Designing a minibinder for a peptidase S24/S26 domain

An exposed β-strand poses a double chemical problem. Its backbone needs hydrogen-bond partners to replace any water that a binder displaces, while its side chains need neighbors of suitable shape and charge. The target here, a peptidase S24/S26A/S26B/S26C domain-containing protein from Polynucleobacter wuianus, offers such strands, with hydrophobic residues set among acidic and basic ones. All structures and binding outcomes below are computed predictions, not measurements.

Target sequence: MNNQFNLSFVVKGNALAPRLRDGERVIVDTRLKPDTDDDVVLVAKDGSTNVFCLEGIALNGTSYFQSLQGDKPFHLKPKDIKAMYVVVAVQFVKERARCDH

Starting binder, 87 residues: EYELVLSHEENRGGRPVTVVIPVDPDRPYQIFDLRLLFRDGGKRRTVYVRFEVRFDDDKDVTEVVVYDIDNDRRRTPFPLSVELRKR

Predicted starting complex, target first:
Amino acid sequence: MNNQFNLSFVVKGNALAPRLRDGERVIVDTRLKPDTDDDVVLVAKDGSTNVFCLEGIALNGTSYFQSLQGDKPFHLKPKDIKAMYVVVAVQFVKERARCDH
Amino acid sequence: EYELVLSHEENRGGRPVTVVIPVDPDRPYQIFDLRLLFRDGGKRRTVYVRFEVRFDDDKDVTEVVVYDIDNDRRRTPFPLSVELRKR
Repeated sequence: MNNQFNLSFVVKGNALAPRLRDGERVIVDTRLKPDTDDDVVLVAKDGSTNVFCLEGIALNGTSYFQSLQGDKPFHLKPKDIKAMYVVVAVQFVKERARCDH
Repeated sequence: EYELVLSHEENRGGRPVTVVIPVDPDRPYQIFDLRLLFRDGGKRRTVYVRFEVRFDDDKDVTEVVVYDIDNDRRRTPFPLSVELRKR
């Protein structure tokens, strides 16, 4: 088995803070079917990528999203979505302060 | 070249998940801090884990240690398979 199903995306800037901070690496597993309350990487049909919370997918395929901050709901029809990938890990630089020795 | 491969076994209602992280054997000591997001029994769960990886001068791995960061334990709170793989 190879690693073609894992993709990673580096967060640029702090627009998604505190959920995702500049320099953190978002890792997805492209085999997973998105479900309610997953964080997802959304590739829009224009090629842009961003991270949202998936609130649900209606029977007609319309997908309902929320910003990670919880303040900007929106929806897209299937024709407007190029890809949607489930976030399974975030590699972060910081933990709570601890002695490394 | 090496890769840190993390996978968890499917739990009751959980989704199988695999995470692959490149590892540089030219750095003799590396720390990887991760937030892992998964479903256990259909519920969203998040665990914070740390991996410490050491290499010797011949670029062979000498140690891989995993911690549950929130509980300061040398294990995760769920079945997690960890492999350091040479690719």

The binder meets the site mainly through two strands. On its second strand, V17 and V19 rest against hydrophobic target residues, while T18 and V20 bond through the backbone to the target's N6. On its third, D33, R35 and L37 pair backbone to backbone with the target's F92, V90 and V88. Each variant is made from the best design so far and compared with it, and edits always refer to the binder.

The variant R15->E/L34->G/R39->N is predicted to weaken binding greatly. It yields no reliable pose, so only the old contacts can guide us. Binder L34 lay against target Q91, and binder R39 formed a salt bridge with target D38 and a hydrogen bond to the T36 backbone. Glycine tends to loosen a strand and asparagine has no charge, so either could be costly.

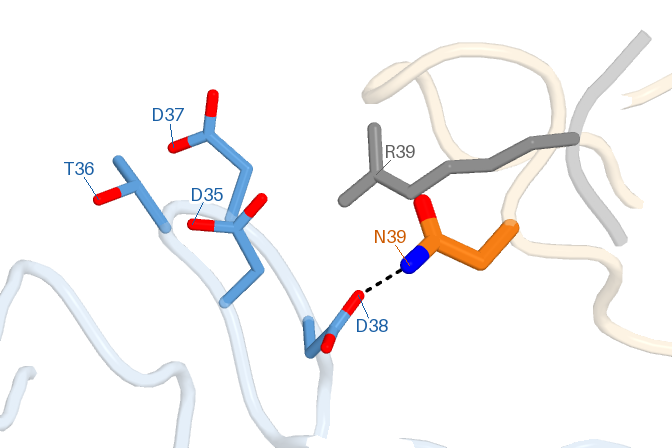
The R39->N edit near target D35, T36, D37 and D38, with the old side chain gray, the new one orange and target residues blue. Dashes in these pictures mark polar contacts in a single prediction; the discussion ignores those that don't recur across predictions.

R15->L/R35->H/R44->E/D72->P scores below the starting design. Binder H35 keeps its backbone pairing with target V90, but loses the arginine's packing there and its hydrogen bond to the target's R19 backbone. Binder E44 gives up contact with target D37 and brings a negative charge close to D39. Both are plausible causes, since L15 only grazes the target and P72 has no lasting contact.

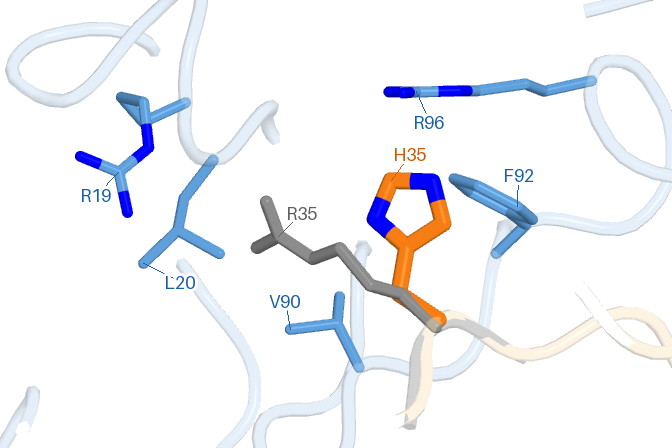
The R35->H edit with target R19, L20, V90 and F92.

With Y2->N/I21->V/R54->K, predicted binding is about unchanged. Binder positions 2 and 54 stay clear of the target, and position 21 only brushes target Q91 with either side chain. The edits are not kept.

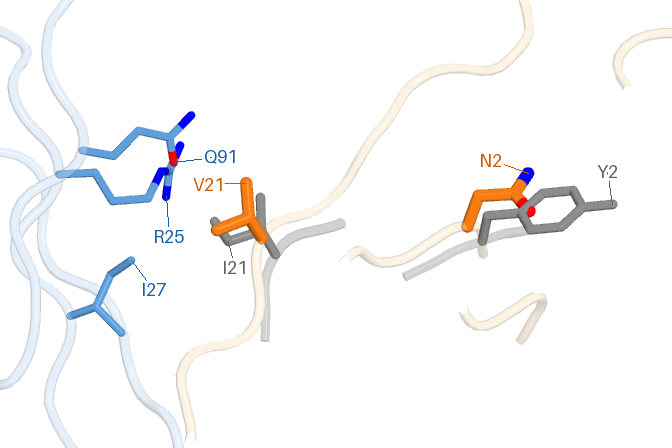
The I21->V and Y2->N edits, shown with target R25, I27 and Q91.

V19->K/D33->N/L37->M scores far below the starting design. Binder V19 sat against target I27 and A89, and lysine abandons both, probably because a charged group is poorly suited to that nonpolar surface. Binder N33 and M37 preserve their backbone pairing, which makes position 19 the leading suspect, though it is not tested alone.

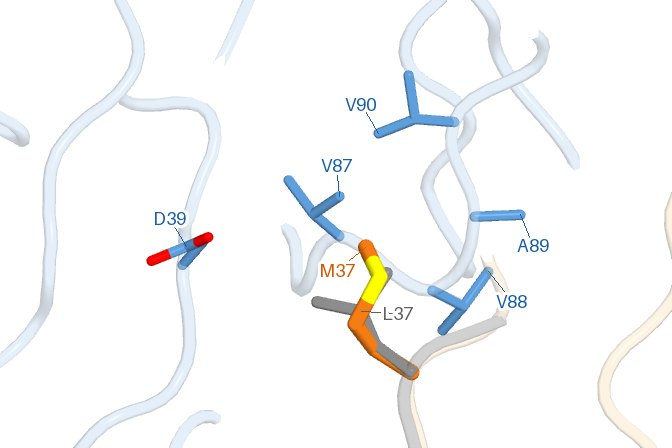
The L37->M edit beside target V87, V88, A89 and V90.

A large weakening of binding is predicted for E3->Q/L34->E/R44->G/I69->D. No dependable pose emerges. The edits replace the leucine that met target Q91 and remove the arginine side chain that lay along target D37. Both variants that change binder L34 thus lack a convincing pose, which hints that this leucine matters.

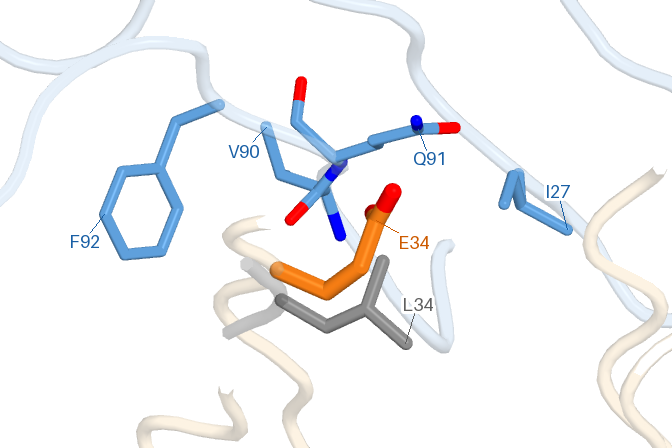
The L34->E edit, laid onto the earlier design's pose, near target I27, V90, Q91 and F92.

I21->V/F32->V/V61->P is predicted to strengthen binding, and becomes the best design so far. The contacts do not explain the gain: binder V21 and V32 touch the target only lightly, and P61 lies in a loop without steady contact. Since I21->V also appeared in a neutral variant, the other edits may matter more, perhaps through the binder's own fold.

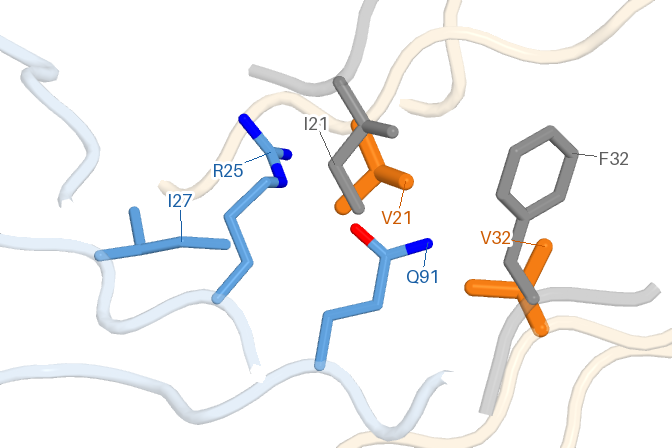
The I21->V and F32->V edits near target R25, I27 and Q91.

The single edit Y48->D scores level with the best design so far and is not adopted. Aspartate still lies against target F92, as tyrosine did, although binder R35 loses its hydrogen bond to the target's R19 backbone. The aromatic ring appears dispensable.

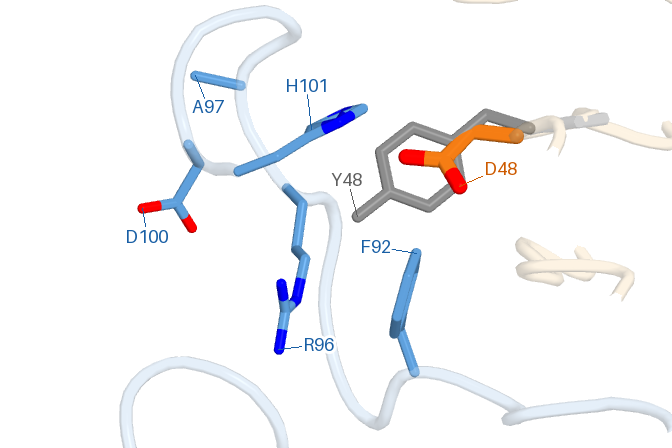
The Y48->D edit with target F92, R96, A97, D100 and H101.

R50->Q, also made alone, is predicted to weaken binding. Binder R50 formed a salt bridge with target E95, whereas glutamine finds no stable partner. The lost charge pair is the simplest explanation.

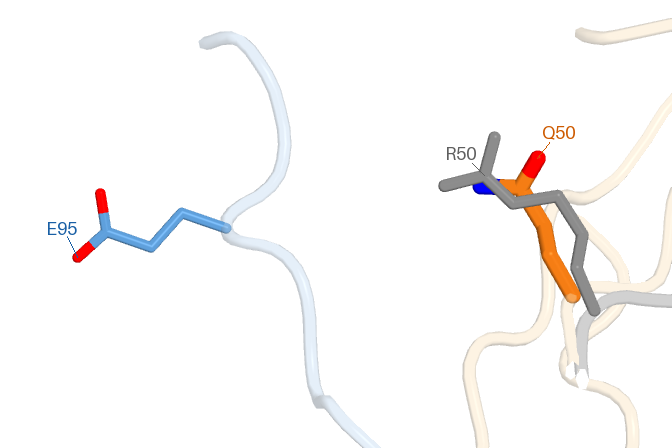
The R50->Q edit and target E95.

P16->E/V20->T/L37->I/R87->Q scores above the best design so far, and all four edits are carried forward. Threonine keeps valine's strand-friendly branched shape at binder position 20 and adds a hydroxyl, making new hydrogen bonds to target N3 and N6. Binder E16 retains the backbone bond to target R31 and places an acid near that arginine. Binder I37 packs less than leucine did but still pairs with target V88. The polar additions may account for the gain, though no edit is isolated.

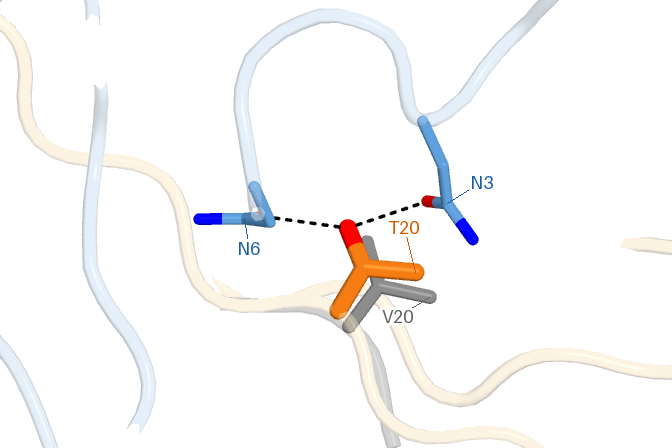
The V20->T edit beside target N3 and N6.

Predicted binding weakens with E16->S/V19->F/V21->I/R85->V. Binder F19 still reaches target I27 and A89 but leaves V88, and the neighboring T18 loses its hydrogen bonds to target D29 and R31. A bulky ring may push this strand out of place, so hydrophobicity alone seems insufficient at position 19. Serine also removes the acid near target R31.

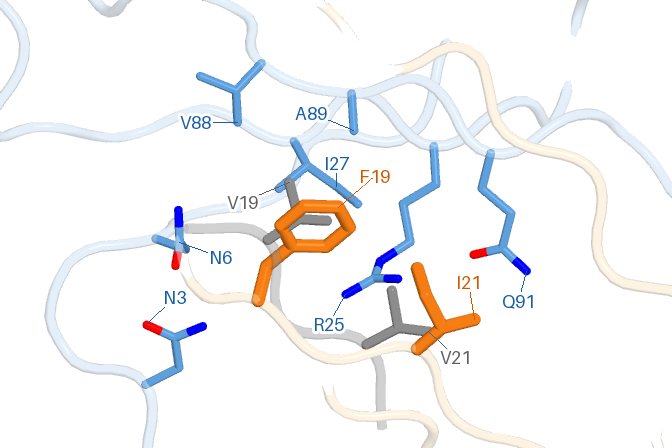
The V19->F and V21->I edits among target N6, I27, V88, A89 and Q91.

T76->P is predicted to strengthen binding and joins the best design so far. Neither residue makes steady contact with the target, so contacts at this position offer no explanation. Proline restricts backbone motion and may steady this binder loop.

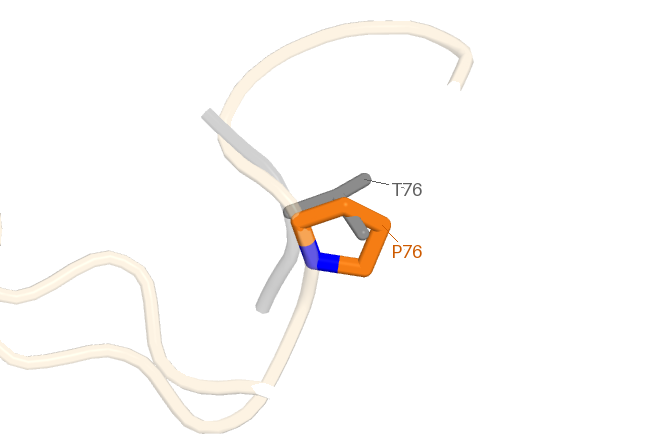
The T76->P edit, with no target residue close enough to be drawn.

E16->W/T18->D/V19->H/R35->I scores far below the best design so far. The pose shifts. Binder E16 had formed a salt bridge with target R31, which tryptophan does not hold at all. Binder D18 loses the bonds to target D29 and R31, and H19 leaves target I27 and A89. Binder I35 keeps its packing on target V90 and F92, but cannot replace arginine's salt bridge to E24 or its bond to the R19 backbone. Any of these losses could contribute.

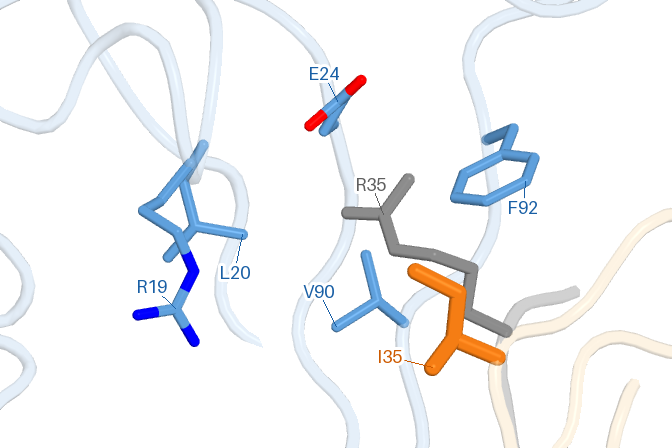
The R35->I edit with target R19, L20, E24, V90 and F92.

For Y48->N, predicted binding stays about the same, and tyrosine is retained. Asparagine also rests against target F92, while binder V17 and R35 shed some contacts at no evident cost. As with aspartate, position 48 accepts a smaller polar residue.

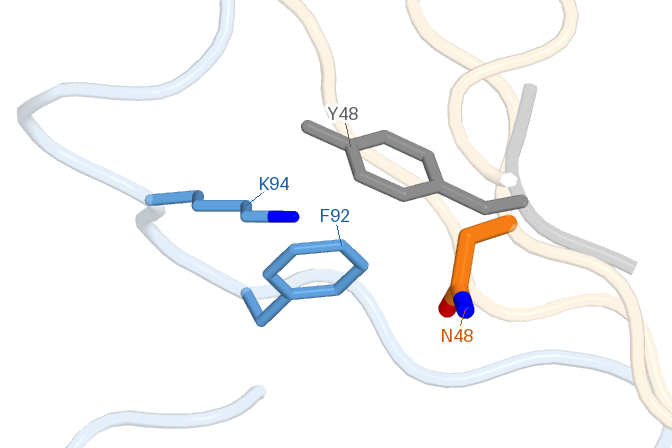
The Y48->N edit near target F92 and K94.

V5->L/S7->V/D70->R scores below the best design so far. Binder positions 5 and 7 stay off the interface, and R70 merely skims target H101. The contacts leave this decline unexplained.

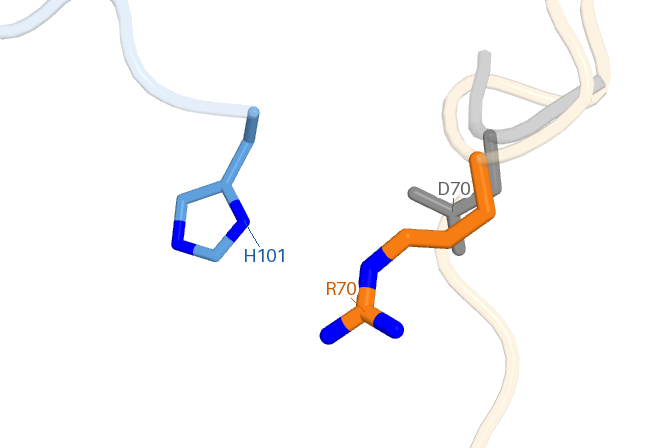
The D70->R edit and target H101.

I31->P/I69->E/S81->R is predicted to weaken binding. None of these binder positions holds the target before or after. Proline lacks a backbone amide hydrogen, and at position 31 it might disturb the strand that pairs with the target farther along.

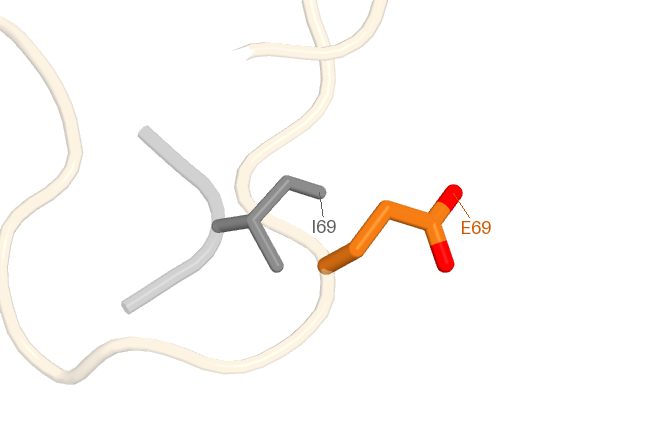
The I69->E edit, with no target residue near enough to be shown.

T18->Q/I37->M/R39->Q/R44->H falls far below the best design so far in predicted binding. Binder Q18 gains packing on target F5 but loses the bonds to D29 and R31. The salt bridges from binder R39 to target D38 and from binder R44 to target D39 disappear, as does the one from binder R35 to target E24. Binder M37 spreads onto target V87 and V90, but the added packing apparently cannot offset the polar losses.

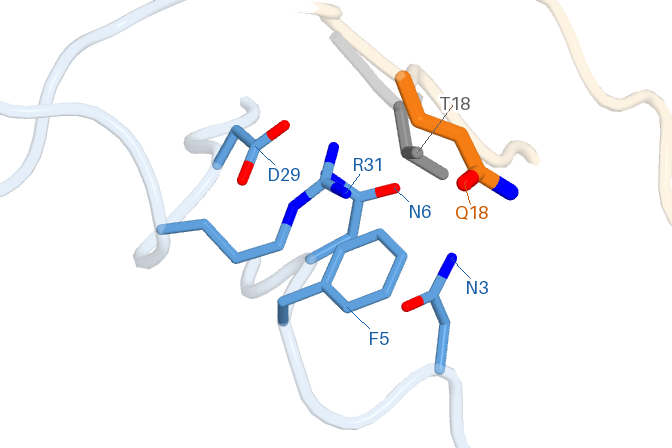
The T18->Q edit among target N3, F5, N6, D29 and R31.

The best design overall combines I21->V/F32->V/V61->P, P16->E/V20->T/L37->I/R87->Q and T76->P. It scores far above the starting design, and its interface is predicted with confidence.

Final binder: EYELVLSHEENRGGREVTVTVPVDPDRPYQIVDLRLIFRDGGKRRTVYVRFEVRFDDDKDPTEVVVYDIDNDRRRPPFPLSVELRKQ

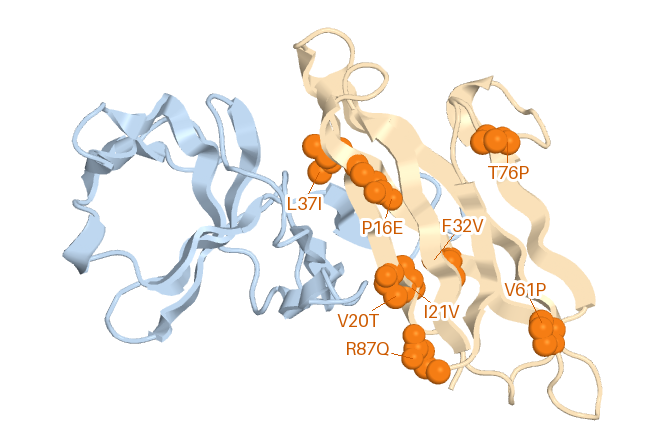
The final complex, with the target pale blue, the binder pale orange and side chains that differ from the start as orange spheres.

For this target, the predictions favor two well-seated binder strands, although most evidence for individual positions comes from grouped edits. One strand carries valines at 17 and 19 for the target's hydrophobic I27, L32, V88 and A89. Between and beside them, threonines at 18 and 20 bond to target N6, D29 and R31, and glutamate at 16 pairs with R31. The other strand matches the target backbone at V88, V90 and F92, with leucine at binder position 34 against target Q91 and isoleucine or leucine at 37.

Around these strands, the predictions favor arginines at binder positions 35, 39, 44 and 50, facing target E24, D38, D39 and E95, and proline in the loop at 76. Position 48 tolerates small polar side chains. The changes to avoid are those found in lower-scoring variants: a charged or bulky residue at 19, replacement of T18 or L34, methionine at 37, proline at 31, and removal of positive charge opposite the target's acids.